Side-chain chemistry of a minibinder against RimM

An aspartate sits in a surface loop of the target, the ribosome maturation factor RimM from Bacillota. It faces the helix of an 88-residue minibinder, whose three strands cover further parts of the surface. All structures and outcomes here are computed, so prediction rather than experiment decides how each variant fares.

Target sequence: MTVGQVTSAHGVRGELNLALLTDFPERVRRLKEVYLLAAQNVQGPYGVERARLAGGRAILKLGTIDTREAAQALKGWEVAVPKGEAVELPPGHYYYFQVVGLPVYSTAGEYLGRVSRIIDLPSNDVYVVEDETGRELLLPATHEVVKKIDLPGQRIEVELLPGLR

Starting binder sequence: MSEKERAMQQMLNMFRVVLESMLNRGYKIEKVTVYVMSVRGIYRVLVEIKYIDNDGNTKRNYFLVLDMTKKEAEDLKRRAERVIREVL

Co-folded model of the target and the binder:
Amino acid sequence: MTVGQVTSAHGVRGELNLALLTDFPERVRRLKEVYLLAAQNVQGPYGVERARLAGGRAILKLGTIDTREAAQALKGWEVAVPKGEAVELPPGHYYYFQVVGLPVYSTAGEYLGRVSRIIDLPSNDVYVVEDETGRELLLPATHEVVKKIDLPGQRIEVELLPGLR
Amino acid sequence: MSEKERAMQQMLNMFRVVLESMLNRGYKIEKVTVYVMSVRGIYRVLVEIKYIDNDGNTKRNYFLVLDMTKKEAEDLKRRAERVIREVL
């Protein structure tokens, strides 16, 4: 969920001027973590170290963005909140506690491992599936890959597309 | 420079900046991993930085580039791995 867009660097220590795009600008002061997005780039999460409002704008200090040069490079990028900070989830989304630990099978019936963790990205989650040898398989949680999350049956079914393994 | 190359270079620049900032802040970099993923011949590259912050918390930071060809993803992986070697 996009909160705003970076318009410029503020000062010399990496603060960002943000033009707000949210209908709820007061929520900016409560942000704990955000993602940075451009057309084909997603980065984060970044901790929000300081946030203040200035009219229809905000000034954010993000962890690890510590110089004017770094802040200037982000001009035009969007700032978005992680899904975990949402009050309710969109249809077809799941809380992490529902998915982590579930066994994962291919559509052909092959056991692939268990979800060991989830990488929360604004575009789509990535399920990290770890087999019993500790080998990791990263699966984009898209409808093309994740065919079924069967909570009553406590299993996940995925289609192994070329290049996933 | 193509639009895709610009996106790749933007990611690499920010990846380097963030990684260097983590070191300057005294974070312990535990592992940096470059993943290549594809769906129907369209590739994504995901870089994961696993680190321990100054409060002792284990955290992860991610850099993702979408919608690449196989050659572009392989190139980006090599370039990301070079950043790792140069900074760490």

Each variant is made from the running best, initially the starting binder, and compared with it. Mutations are always in the binder, and target residues are marked as such.

We begin in the helix with p.Ser21His. Ser21 rests against target Thr64 and hydrogen bonds to its backbone and to target Asp66. The variant is predicted to bind far more weakly. No reliable placement of the binder emerges, so its contacts are unknown, but a ring is plausibly too bulky for the space the serine occupies.

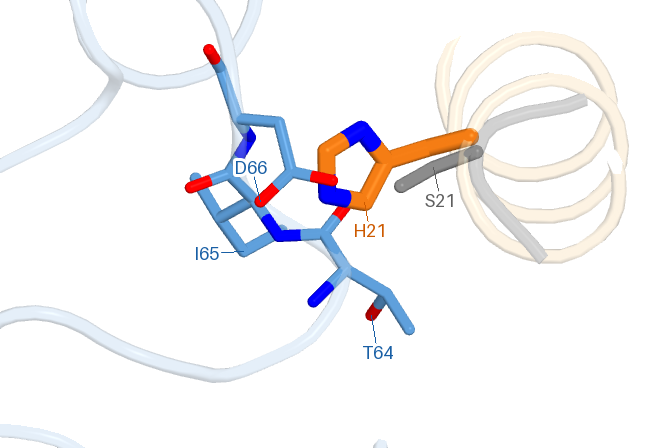
The p.Ser21His variant is overlaid on the earlier pose, with the old side chain gray, the new one orange, and target Thr64, Ile65 and Asp66 blue. Here and below, any dashes link polar atoms that lie close in one sampled model; the text follows the consensus of the predictions, so the two can differ.

In the first strand, p.Ser38Gly removes a side chain from a position that only grazes target Pro162, Gly163 and Leu164. This mutation is predicted to boost binding and is carried forward. Gly38 makes a backbone hydrogen bond with target Gly163, which suggests that the strand approaches this loop more easily without the serine hydroxyl.

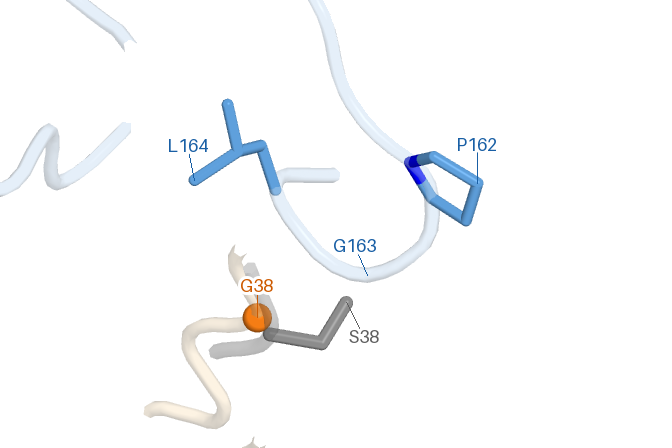
The p.Ser38Gly site lies beside target Pro162, Gly163 and Leu164.

Next comes p.Asn61His in the third strand, where Asn61 lies against target Gly44 and hydrogen bonds to the backbone of target Pro45. The variant outperforms in silico and becomes the running best. Histidine keeps both interactions and also reaches target Tyr46. The added ring contact probably outweighs the packing lost at binder Arg25 and Met37.

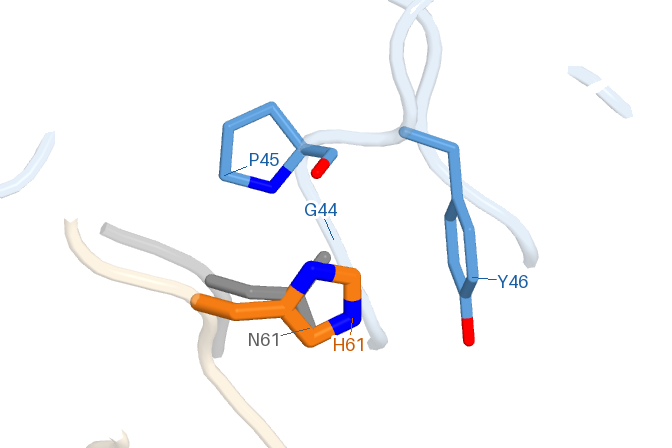
Target Gly44, Pro45 and Tyr46 are drawn around p.Asn61His.

Now pair p.Arg25Pro with p.Arg44Ala. In the helix, Arg25 forms salt bridges with target Glu49 and Asp66, touches target Gly63 and lies near the like charge of target Lys61. Arg44, in the second strand, leans on target Pro140. The pair is expected to reduce affinity and is dropped. Neither replacement holds a steady contact, and binder Ser21 and Gly38 lose their hydrogen bonds to the target backbone. Lost salt bridges and a helix strained by proline are likely causes, though the alanine may contribute.

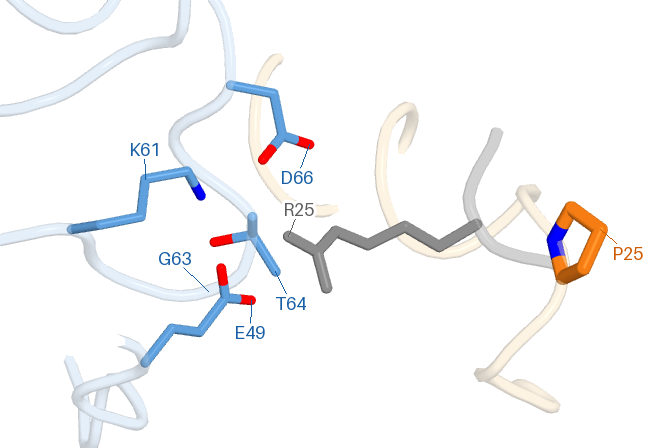
The view shows p.Arg25Pro with target Glu49, Lys61, Gly63, Thr64 and Asp66.

Another variant combines p.Arg25His and p.His61Leu, replacing the same salt-bridging arginine and the histidine beside target Gly44, Pro45 and Tyr46. It underperforms in silico. His25 hydrogen bonds to target Asp66 but forms no salt bridge, while Leu61 keeps its neighbours but cannot hydrogen bond to the Pro45 backbone. Either polar loss could account for the result.

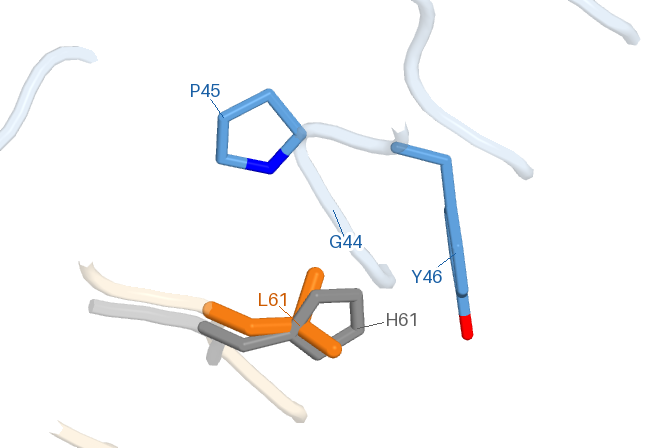
Here p.His61Leu appears with target Gly44, Pro45 and Tyr46.

With p.Arg25Met and p.Phe63Tyr, the partner of target Glu49 and Asp66 changes along with a third-strand ring that rests on target Gln43. Binding is predicted to be much weaker. Tyr63 retains the Gln43 contact, whereas Met25 merely brushes target Thr64, and binder Ser21 and Met22 lose interactions with that threonine. This points toward position 25, although neither mutation is tested alone.

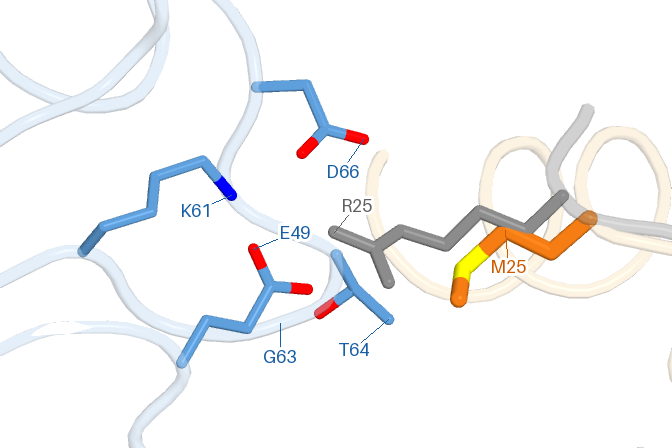
Target Glu49, Lys61, Gly63, Thr64 and Asp66 frame p.Arg25Met.

Further along the third strand, p.Val65Gln replaces a valine in faint contact with target Gln40 and Asn41. Predicted binding is about the same, so valine stays. Gln65 hydrogen bonds to target Asn41 and other contacts appear, but binder Lys4 loses its hydrogen bond to target Gln40, so gains and losses may cancel.

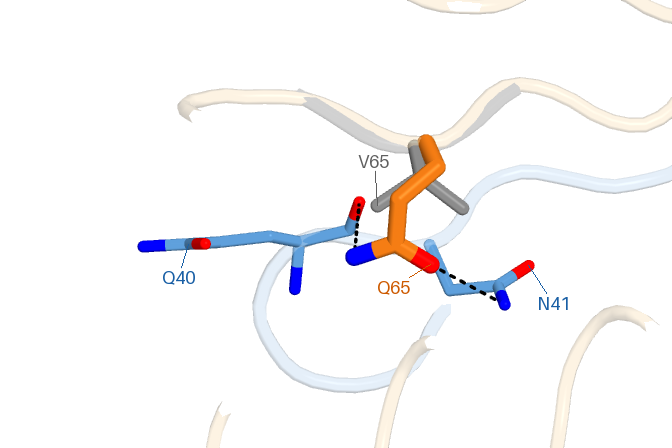
The p.Val65Gln site is shown with target Gln40 and Asn41.

Consider p.Arg40Met together with p.Val65Arg. Binder Arg40 sits in a loop near the like charge of target Lys147, and Val65 skims target Gln40 and Asn41. The variant performs comparably in silico and is not kept. Met40 settles against target Glu144 and Leu161, and Arg65 hydrogen bonds to target Asn41. The hydrogen bond from binder Lys4 again disappears, perhaps offsetting these additions.

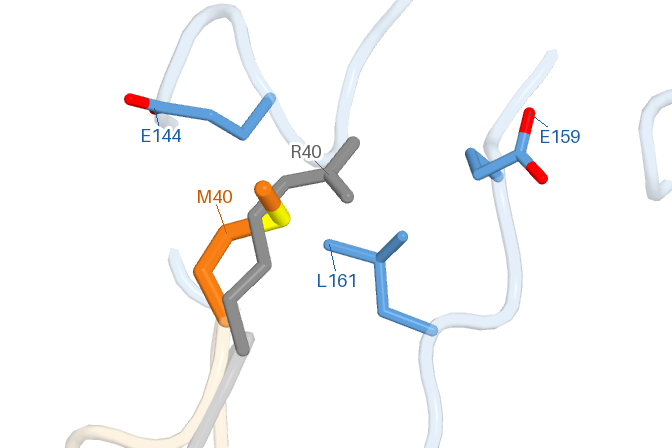
Target Glu144, Glu159 and Leu161 surround p.Arg40Met.

In the first strand, p.Val39Asn alters a residue lying against target Glu144 and Leu161. Expected affinity hardly moves, and the running best stands. Asn39 touches target Glu144 and Val145, so the position seems able to accommodate a modest polar side chain by changing neighbours.

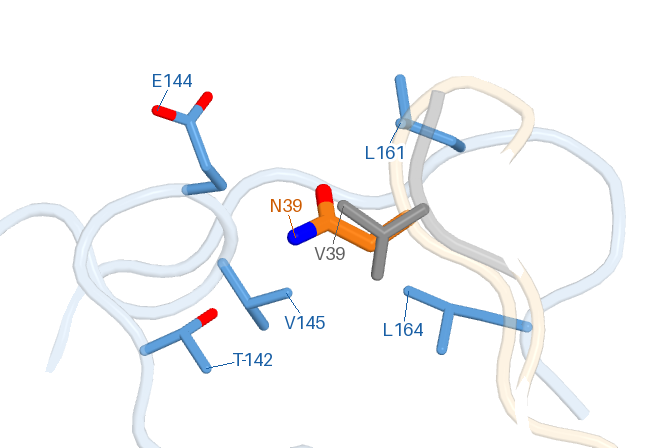
The close-up shows p.Val39Asn among target Thr142, Glu144, Val145, Leu161 and Leu164.

Beside it, p.Gly38Ala adds a methyl group where the binder backbone hydrogen bonds to target Gly163. The mutation is predicted to leave binding much as it is, and glycine remains. Ala38 trades the hydrogen bond for packing against the same residue. The earlier gain may therefore reflect a small residue without a hydroxyl more than that particular bond.

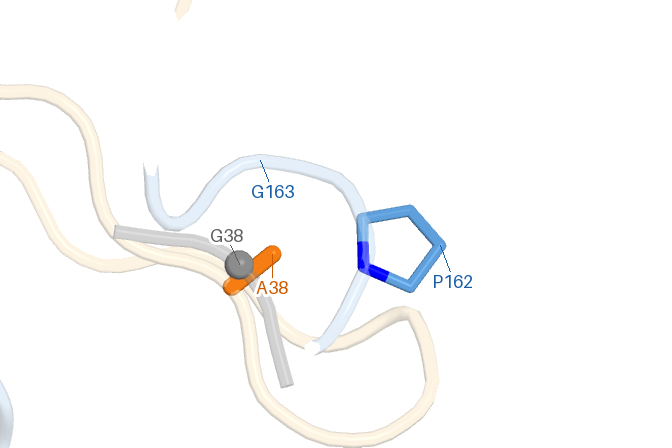
Target Pro162 and Gly163 lie next to p.Gly38Ala.

The next pair is p.Tyr35Arg and p.Leu66Lys. First-strand Tyr35 hydrogen bonds to target Glu136 and rests on target Leu138, while third-strand Leu66 pairs its backbone with that of target Gln40. This variant is predicted to bind more tightly, and both mutations are carried forward. Arg35 makes a salt bridge with target Glu136 and keeps the leucine contact. Lys66 retains the backbone bond and adds packing against target Gln40, which loses its hydrogen bond from binder Lys4. Binder Met37, Tyr62 and Leu64 also gain hydrophobic contacts. Charge pairing is an attractive explanation, but the credit cannot be divided.

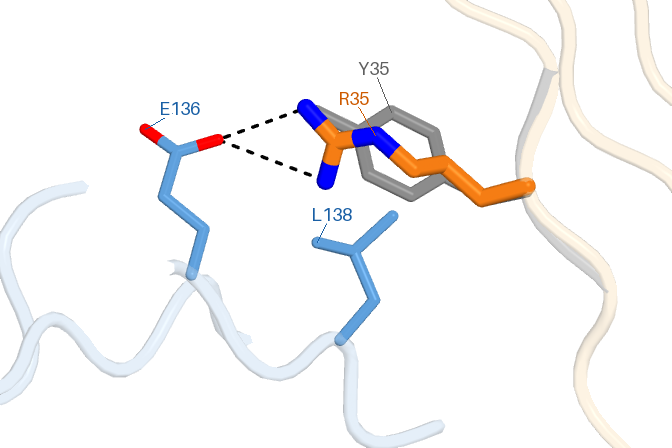
Here p.Tyr35Arg is drawn with target Glu136 and Leu138.

Back in the loop, p.Arg40Tyr replaces an arginine that now forms a salt bridge with target Glu159 and touches target Leu161. The computed outcome is essentially a tie, so arginine stays. Tyr40 lies against target Glu144 and Leu161, while binder Val39 loses its contact with that glutamate. As with methionine earlier, packing appears to serve about as well as charge here.

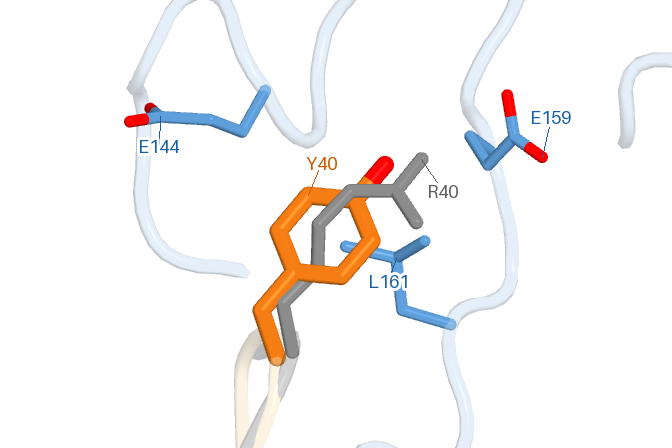
The p.Arg40Tyr site faces target Glu144, Glu159 and Leu161.

Aspartate enters twice with p.Arg25Asp and p.Glu48Asp. Arg25 pairs with target Glu49 and Asp66, and second-strand Glu48 pairs with target Arg117 while lying near target Glu136. Together the mutations are predicted to diminish binding sharply. Asp48 preserves its salt bridge, but Asp25 puts a negative charge beside target Asp66, and binder Ser21 loses its bond to the target backbone. Charge reversal at position 25 is the likelier cause, though it is not isolated.

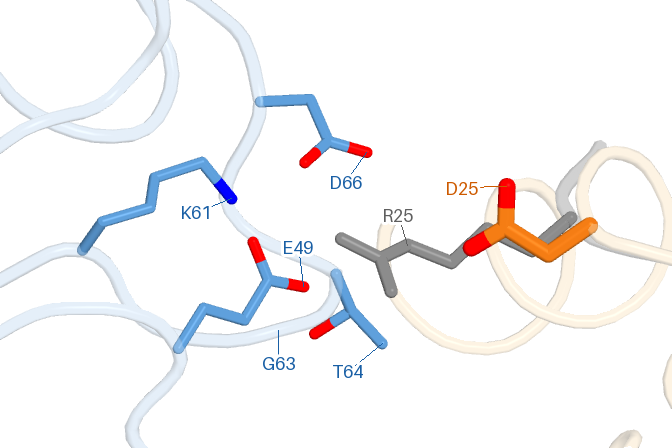
Target Glu49, Lys61, Gly63, Thr64 and Asp66 are shown around p.Arg25Asp.

Third-strand neighbours change in p.Leu64Asn and p.Val65Leu. Leu64 shares a backbone hydrogen bond with target Val42 and nestles among target Val42, Leu121 and Asn124, whereas Val65 scarcely reaches target Gln40 and Asn41. In silico, the variant underperforms. Leu65 meets those two residues more fully, but Asn64 keeps only the backbone bond and the Leu121 contact, and some packing elsewhere is lost. Removing the hydrophobic side chain at position 64 probably costs more than its neighbour recovers.

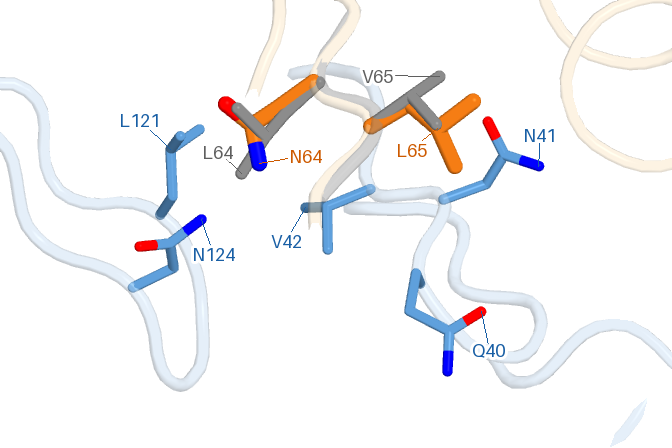
Both p.Leu64Asn and p.Val65Leu appear with target Gln40, Asn41, Val42, Leu121 and Asn124.

In the second strand, p.Leu46Trp enlarges a residue that lightly touches target Ile119, Leu121 and Leu138. It is expected to reduce affinity. Tryptophan packs against all of these and target Val126, yet binder Met37 and Tyr62 lose hydrophobic contacts and binder Arg40 loses its salt bridge. The large ring seems to gain its contacts by displacing others.

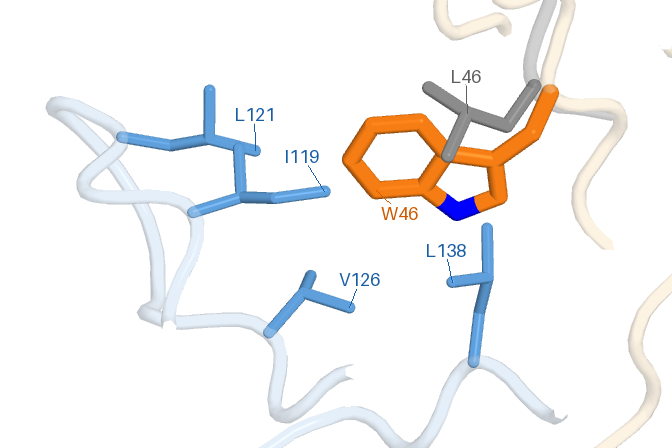
The view places p.Leu46Trp among target Ile119, Leu121, Val126 and Leu138.

In the helix, p.Ser21Arg replaces the serine that hydrogen bonds to target Asp66 and the backbone of target Thr64. The variant is predicted to bind much more weakly. Arg21 touches both residues and forms a salt bridge with the aspartate, but the bond to the backbone is gone and binder Arg25 leaves target Gly63. Taken with the histidine result, this suggests that small size and hydrogen-bond geometry matter more here than complementary charge.

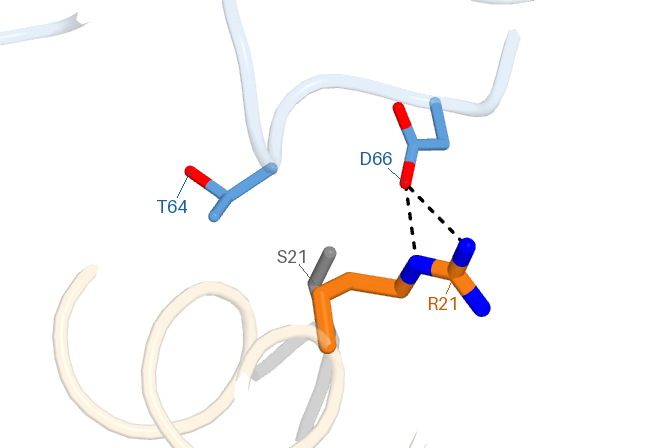
Target Thr64 and Asp66 are drawn beside p.Ser21Arg.

The overall best design carries p.Tyr35Arg, p.Ser38Gly, p.Asn61His and p.Leu66Lys. It is predicted to bind far more tightly than the start, with a confidently modelled interface.

Final binder sequence: MSEKERAMQQMLNMFRVVLESMLNRGYKIEKVTVRVMGVRGIYRVLVEIKYIDNDGNTKRHYFLVKDMTKKEAEDLKRRAERVIREVL

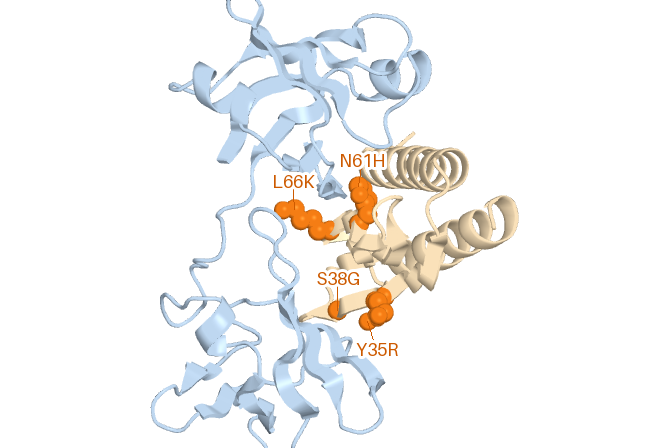
The whole final complex shows the target in pale blue, the binder in pale orange, and side chains that differ from the start as orange spheres.

Against this target, the predictions favor a helix that offers a small hydroxyl at position 21 to target Thr64 and Asp66, and an arginine at 25 to target Glu49 and Asp66. Every variant lacking that arginine fares worse, although each also carries a second mutation. Along the third strand, they favor backbone pairing with target Gln40, Val42 and Gly44, supported by a hydrogen-bonding ring at binder position 61 and probably a hydrophobic side chain at 64. Glycine or alanine suits position 38, and arginine at 35, facing target Glu136, is favored in combination with lysine at 66.

Binder positions 39, 40 and 65 appear tolerant, and added contacts there bring no clear predicted gain. The changes to avoid are bulk at 21, tryptophan at 46 and, judging from paired mutations, loss or reversal of the positive charge at 25 and a polar replacement for the leucine at 64.